The target is the GatD subunit of lipid II isoglutaminyl synthase (glutamine-hydrolyzing), from Mycobacteriales.

Target sequence: MTGHDEDARTDSPEGGTPGRGGAAGASASPLDTVSPASPRPTESTVRIGLVLPDVMGTYGDDGNSLILRQRLRWRGYDAEIVRITLDDAVPDSCDIYTVGGGEDTAQKLASRHLSGSPGVQRAVARGVPVLAICAGMQVFGEWFVVADGSRAPGLGLLDVTTSPQARRSIGELVVEPQLAGLTSTLTGFENHMGATVLGPDAAPLGVATSGVGNGVPADEPARVGGRVEGVVQGSMIATYMHGPVLARNPELADLLLCRALGVDSLPPVEVPAVEQLRRERLAAARR

Starting minibinder: MDYFEKLEEKYKKYDLEKFFEENIILYILVKSLIEEYEDDEKKKEKFFEIFEKSVLKFIEENK

Modelled complex:
């Protein structure tokens, strides 16, 4: 594709991938992960379920699991990434799960596999946190519209539905959070044709002050409420922000880790160069 | 030219394994900005300069 918009951000190759650039030791590749069948090395080892990176790993979203692992390791936790592919039964035993974006065919495969092997659903029922990005968010909804215009069933864990909007939303996304525990502006990059509508059991992650966020379906009246972005429901958080989102937003990463660990806070860790990049991207979004 | 290929060549005499372990998040962020989200070469150079300054700081602190 693309041709990302000329909005000052852009054109990554269509479906740019963070794994493409052979990052030594930085990748959630098979060499750096364990299979779902592997025993936990110790009972205190934190397990991060990387869900279906073989089909739902576009835009570098599998990097969110690397961010979580590193931020745990900085605090002295043993942590490992459990790579859950279409060839695996989905375990319900991870302490947190991440699901990235993908295309229509990937979404249908993901919906089918996760319905047939409901480990994530069982973990969510126990309050285990899940981060779902873009197409991953849509798969956890009630249904989503695929390229032929038909509705595909989602997992029904999020009270949302997704339909095409009139225009692709692409560019920097700046979100003022509405989730308790988040105090810093969220930033990321969006690239989606889907518009996601919240039902009464879901709350937005925040309000977009730049970019579009959840959007408005093309077949509905314009604008219902403000520019909401993302979804919070139970232990699940979902967003259209790529980047990967947890690299761009350390506070969100740590909120998810606190929930996974069952603690109120973690010792603060700041990376000055990351904070500088956050400030520069925020300034670019404001012009 | 590939920014990270140039970096590997420029600093090949140093053992940067620990740097990448400690700075994986910065690496992922800068690589994604350069390769996937930004088209402006001057902005890419600025992002890479931030990353390279961190490499130089690590080298200096571990002499």
């Amino acid at each position: 594709m693309t041709g990302h918009d000329e909005d000052a951000r852009t054109d990554s190759p269509e479906g740019g991938t963070p794994g493409r650039g052979g990052a030594a030791g930085a990748s959630a590749s098979p060499l750096d992960t364990v299979s779902p069948a592997s025993p936990r090395p110790t009972e205190s080892t934190v397990r991060i379920g990387l869900v279906l990176p073989d089909v739902m790993g576009t835009y570098g979203d599998d990097g969110n699991s690397l961010i979580l692992r590193q931020r745990l390791r900085w605090r002295g936790y043993d942590a490992e990434i459990v790579r859950i592919t279409l060839d695996d039964a989905v375990p319900d035993s991870c302490d947190i799960y991440t699901v990235g974006g993908g295309e229509d065919t990937a979404q249908k495969l993901a919906s089918r596999h996760l319905s047939g092997s409901p480990g994530v659903q069982r973990a969510v029922a126990r309050g285990v946190p899940v981060l779902a990005i873009c197409a991953g968010m849509q798969v956890f909804g009630e249904w989503f519209v695929v390229a032929d215009g038909s509705r595909a069933p989602g997992l029904g864990l999020l009270d949302v539905t997704t339909s095409p909007q009139a225009r692709r939303s692409i560019g920097e996304l700046v979100v003022e959070p509405q989730l308790a525990g988040l105090t810093s502006t969220l930033t990321g990059f969006e690239n989606h044709m889907g518009a996601t509508v919240l039902g009464p059991d879901a709350a937005p992650l925040g309000v977009a002050t730049s970019g579009v966020g959840n959007g408005v379906p093309a077949d509905e009246p314009a604008r219902v409420g403000g520019r909401v972005e993302g979804v919070v429901q139970g232990s699940m958080i979902a967003t259209y922000m790529h980047g990967p989102v947890l690299a761009r937003n350390p506070e969100l990463a740590d909120l998810l880790l606190c929930r996974a660990l069952g603690v109120d806070s973690l010792p603060p860790v700041e990376v000055p160069a990351v904070e500088q990049l956050r400030r520069e991207r925020l300034a670019a979004a404001r012009r | 030219m590939d920014y990270f290929e140039k970096l590997e060549e420029k600093y090949k005499k140093y053992d940067l394994e620990k740097f990448f372990e400690e700075n994986i998040i910065l690496y992922i962020l800068v690589k994604s900005l350069i390769e996937e989200y930004e088209d402006d070469e001057k902005k890419k150079e600025k992002f890479f300069e931030i990353f390279e300054k961190s490499v130089l700081k690590f080298i200096e602190e571990n002499k």

All structures and effects described here come from computational prediction, not measurement.

## Variant 1

Problem: Would the I28L variant outcompete the starting design for the target?

Solution: Yes, it is predicted to, and becomes the running best. On binder helix 3, I28 rests against target L66 and P244. Leucine keeps both and also reaches G63 and I67, suggesting that branching farther from the backbone suits this nonpolar patch.

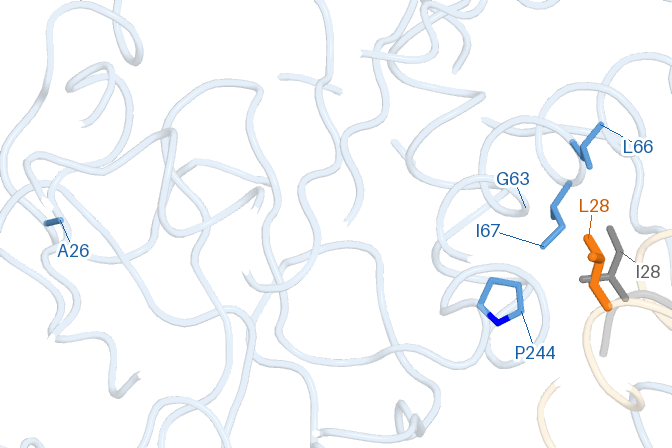
I28L near target G63, L66, I67 and P244, with the old side chain gray, the new one orange and the target blue. Here and below, any dashes link polar atoms that lie close in one sampled model; the description keeps to bonds found in a majority of the models.

## Variant 2

Problem: Would E17D/Y37D bind any differently from the running best?

Solution: Yes, more strongly in the prediction, so both mutations stay. Binder loop residue 37 still touches target F189, and as aspartate forms salt bridges with R248 and R281. Binder S32 gains a hydrogen bond to R248. Position 17 makes no stable contact, so charge pairing is the likelier cause, though it is not tested alone.

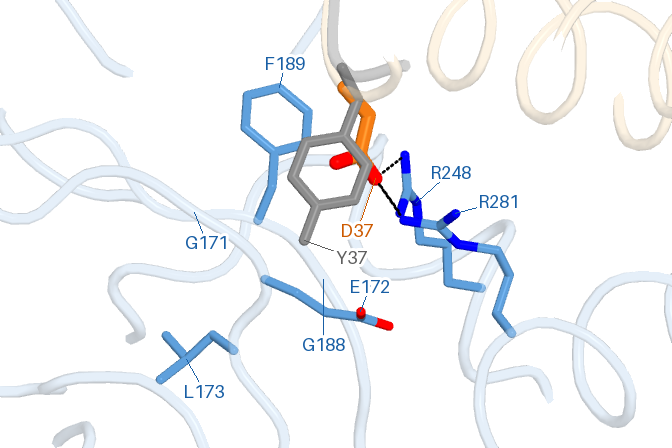
Y37D near target F189, R248 and R281.

## Variant 3

Problem: Assume I25V/L26E is introduced. Is binding predicted to drop?

Solution: No, it is predicted to stay level, and the running best stands. On binder helix 3, the shorter V25 loses target R71, while E26 keeps A273 but loses V274. New contacts from binder V30 and K43 may compensate.

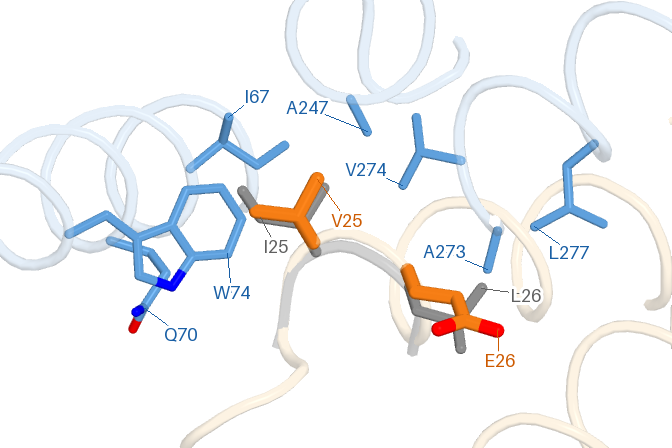
I25V/L26E near target I67, W74, A273 and V274.

## Variant 4

Problem: Would L7F/L28D/S32V/D37Y outcompete the running best?

Solution: No, it is expected to lose heavily and is dropped. No reliable binding arrangement emerges, so contacts cannot explain it. Plausibly, binder D28 puts a charge against nonpolar target L66 and I67, while V32 and Y37 give up polar bonds to target R248.

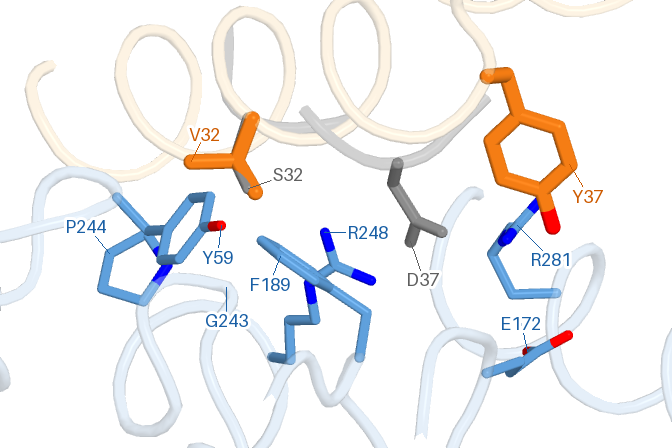
D37Y and S32V, overlaid on the earlier pose, near target F189, G243 and R248.

## Variant 5

Problem: Would F47Y change how the binder holds the target?

Solution: No, predicted binding is essentially unchanged, and F47 stays. Either ring on binder helix 4 lies against target L277 and R281. The added hydroxyl hydrogen-bonds to R281, but binder S32 and L33 lose contact with target R248, perhaps cancelling the gain.

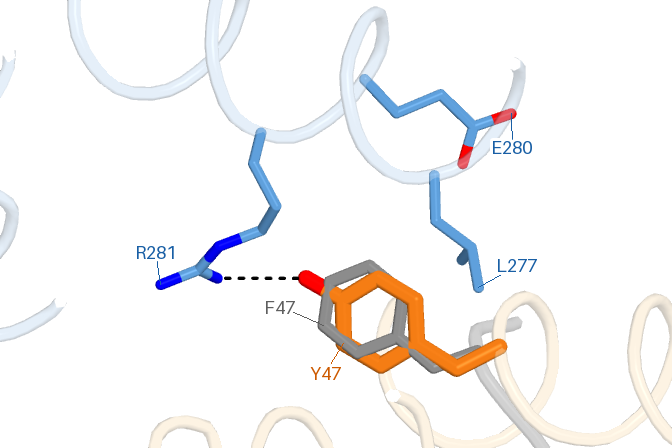
F47Y near target L277, E280 and R281.

## Variant 6

Problem: Suppose E22V is introduced. Is binding predicted to drop?

Solution: Yes, a steep drop is predicted, so E22 stays. This binder helix 2 position only grazes target Q70 and W74 before and after. The binder shifts on the target, but the contacts do not reveal why.

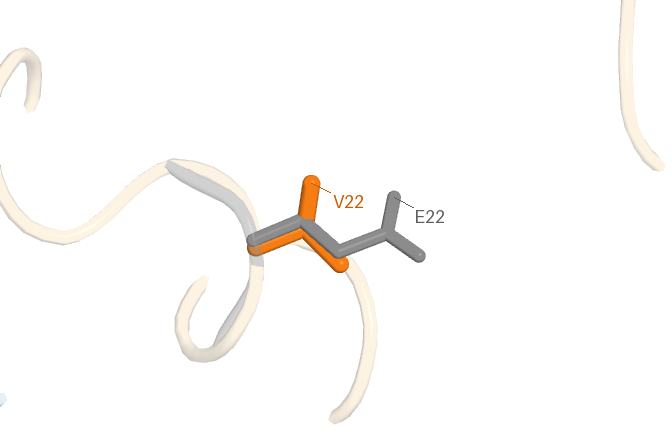
E22V, with the old binder overlaid on the new pose and no target residue close enough to draw.

## Variant 7

Problem: Would L29S/S54M outcompete the running best?

Solution: No, it is predicted to lose badly and is discarded. Binder L29 nestles against target R248, V274 and L277, whereas serine only skims the surface. M54 on binder helix 4 meets target A273, but the binder moves and its I25 loses target Q70. Missing nonpolar bulk at 29 is a likely cause, though M54 may contribute.

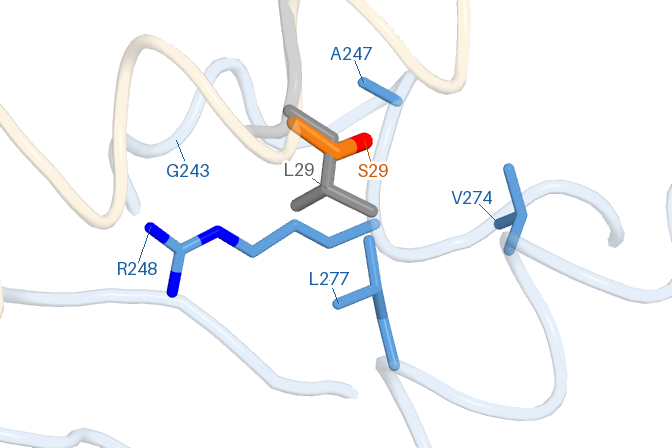
L29S near target R248, V274 and L277.

## Variant 8

Problem: Would F58Y bind any differently from the running best?

Solution: No, modelled binding is about the same, and F58 stays. Neither ring at this binder helix 4 position keeps contact with the target, so the hydroxyl presumably finds no partner there.

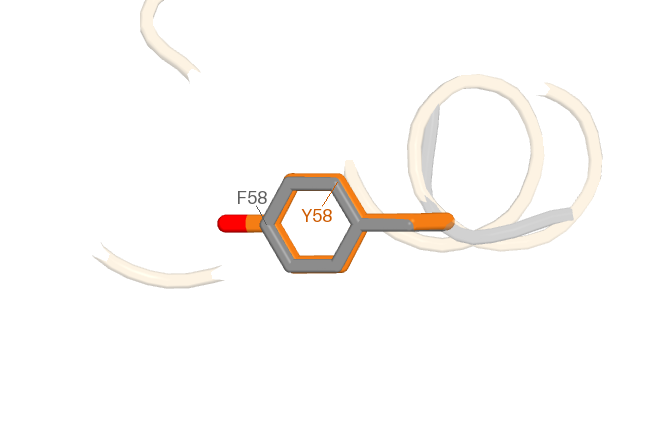
F58Y, with the old binder overlaid on the new pose and no target residue close enough to draw.

## Variant 9

Problem: Assume L26S/S32T is introduced. Is binding predicted to drop?

Solution: Yes, it is predicted to fall sharply, and neither mutation is kept. On binder helix 3, S26 merely brushes target A273 and V274, which leucine covers. T32 keeps the hydrogen bond to the target G243 backbone and reaches P244, but loses the bond to R248. F47Y loses that bond without apparent harm, which points tentatively to S26.

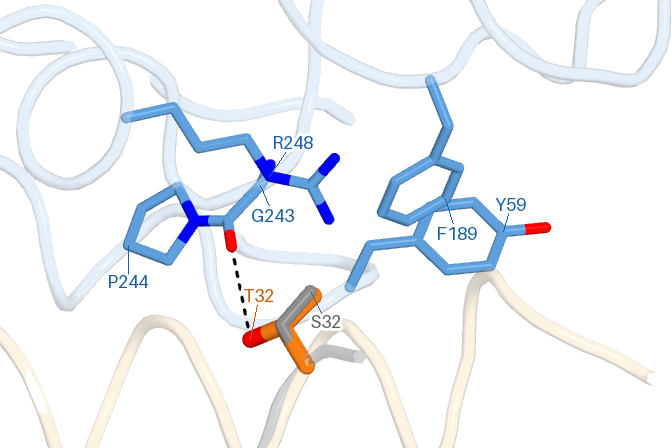
S32T near target G243, P244 and R248.

## Variant 10

Problem: Would I34L/D37Y/K43D/I59V outcompete the running best?

Solution: Yes, it is predicted to, and all four mutations carry forward. Binder Y37 gives up its predecessor's salt bridges, but hydrogen-bonds to target E172 and lies against F189 and R281. On binder helix 4, D43 bridges to R281 despite nearby target E280, whereas K43 has no stable partner. Binder K46 pairs with E280, and positions 34 and 59 remain out of steady contact. D43 may take over the charge pairing and let tyrosine fit well at 37, though no mutation is isolated.

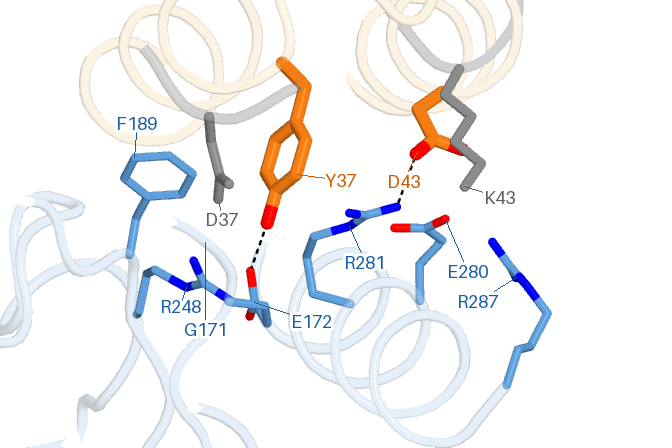
D37Y and K43D near target E172, F189, E280 and R281.

## Variant 11

Problem: Would I25L/L26F/L29A/D43Q bind any differently from the running best?

Solution: Yes, far more weakly by prediction, so it is dropped. Binder A29 no longer reaches target V274 or L277, and Q43 replaces the salt bridge to target R281 with a hydrogen bond. As the binder shifts, its L25 trades target Q70 for P250, and its F26 trades V274 for L277. Shrinking position 29 is again a suspect, though the effects cannot be separated.

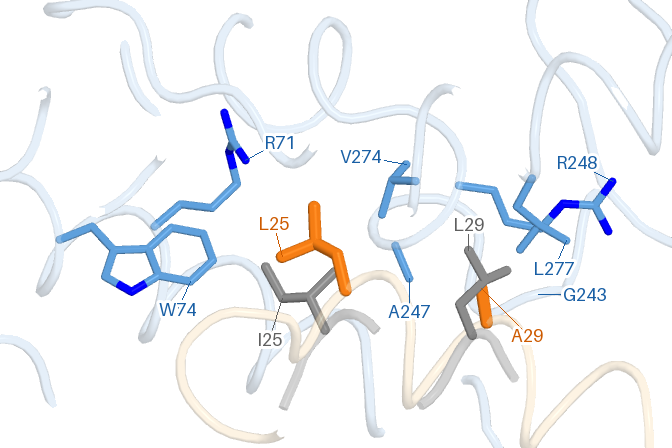
I25L and L29A near target W74, R248, V274 and L277.

## Variant 12

Problem: Suppose F58W is introduced. Is binding predicted to drop?

Solution: No, it is predicted to hold level, and F58 remains. Even this larger ring finds no lasting target contact, consistent with a position outside the interface.

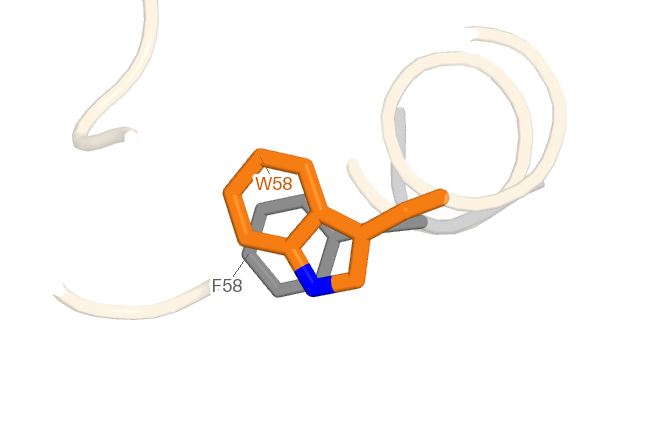
F58W, with no target residue close enough to draw.

## Variant 13

Problem: Would K6E outcompete the running best?

Solution: Plausibly not; they are predicted to be evenly matched, and K6 stays. Neither side chain on binder helix 1 engages the target, which probably explains why reversing the charge matters so little.

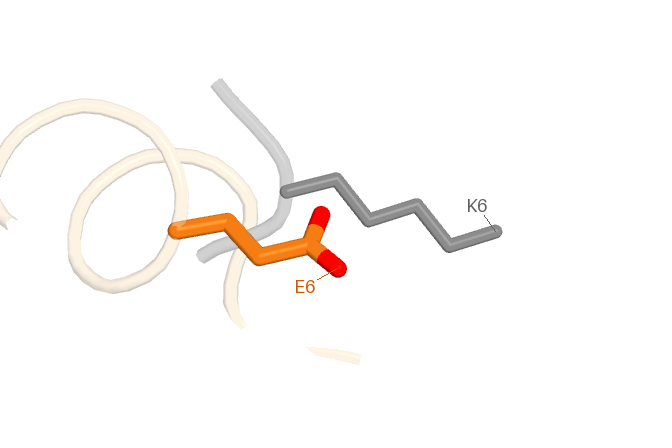
K6E, with no target residue close enough to draw.

## Variant 14

Problem: Would L33F/E36K bind any differently from the running best?

Solution: Yes, predicted binding is much weaker, and both mutations are discarded. On binder helix 3, F33 keeps target L277 and R281 and adds R248, while position 36 still touches F189. However, binder S32 loses its packing against target G243, and Y37 loses F189. The ring may crowd its neighbours, or lysine may suit this arginine-rich area poorly.

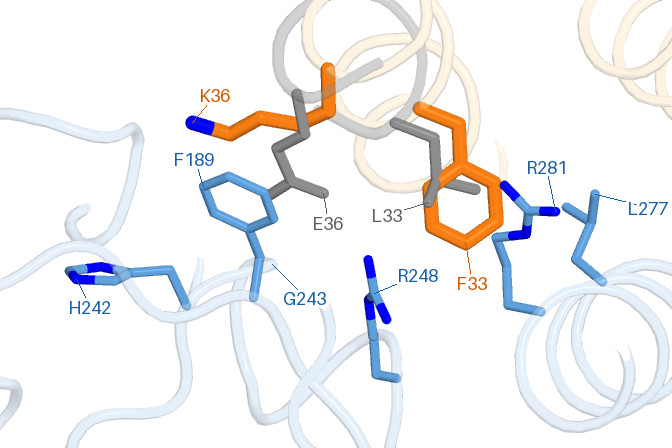
L33F/E36K near target F189, R248, L277 and R281.

## Variant 15

Problem: Assume I25V/D43E is introduced. Is binding predicted to drop?

Solution: No, it is predicted to stay level, and the running best stands. Binder V25 again loses target R71 while keeping its other partners. Binder E43 preserves the salt bridge to target R281, suggesting that either acid serves.

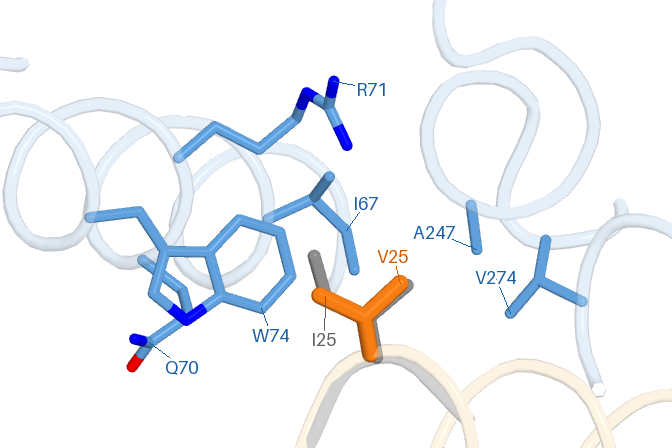
I25V near target I67, Q70, R71 and W74.

## What the target wants

The best design, I28L/E17D/I34L/K43D/I59V, is predicted to bind far better than the start, with a confidently modelled interface.

Final sequence: MDYFEKLEEKYKKYDLDKFFEENIILYLLVKSLLEEYEDDEKDKEKFFEIFEKSVLKFVEENK

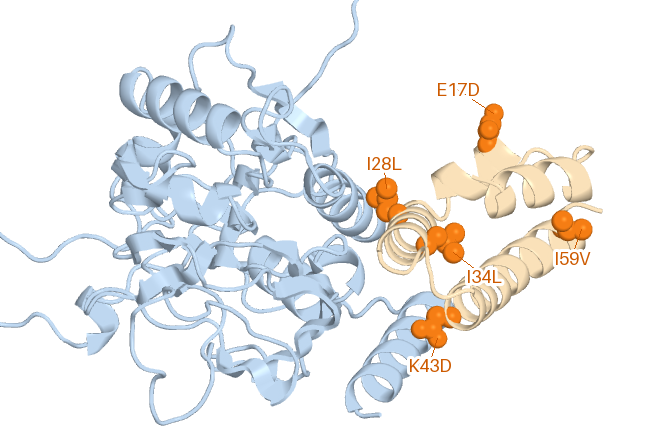
The final complex, with the target pale blue, the binder pale orange and the changed side chains as orange spheres.

The predictions favor a nonpolar face on binder helix 3: isoleucine or valine at 25 against target I67 and W74, leucine at 28 against L66 and P244, and leucines at 29 and 33 against L277. From helix 4, binder I50 and an aromatic ring at 47 also cover L277.

Around this core, they favor binder S32 bonding to the target G243 backbone and an acid within reach of target R281. That acid can sit at binder position 37 or, as in the best design, at 43, with Y37 meeting target E172 and F189. Binder positions 6 and 58 tolerate the changes tried.

The predictions disfavor E22V, for unclear reasons. Judging only from combined mutations, they also argue against a small residue at binder position 29, serine at 26, aspartate at 28, and L33F/E36K.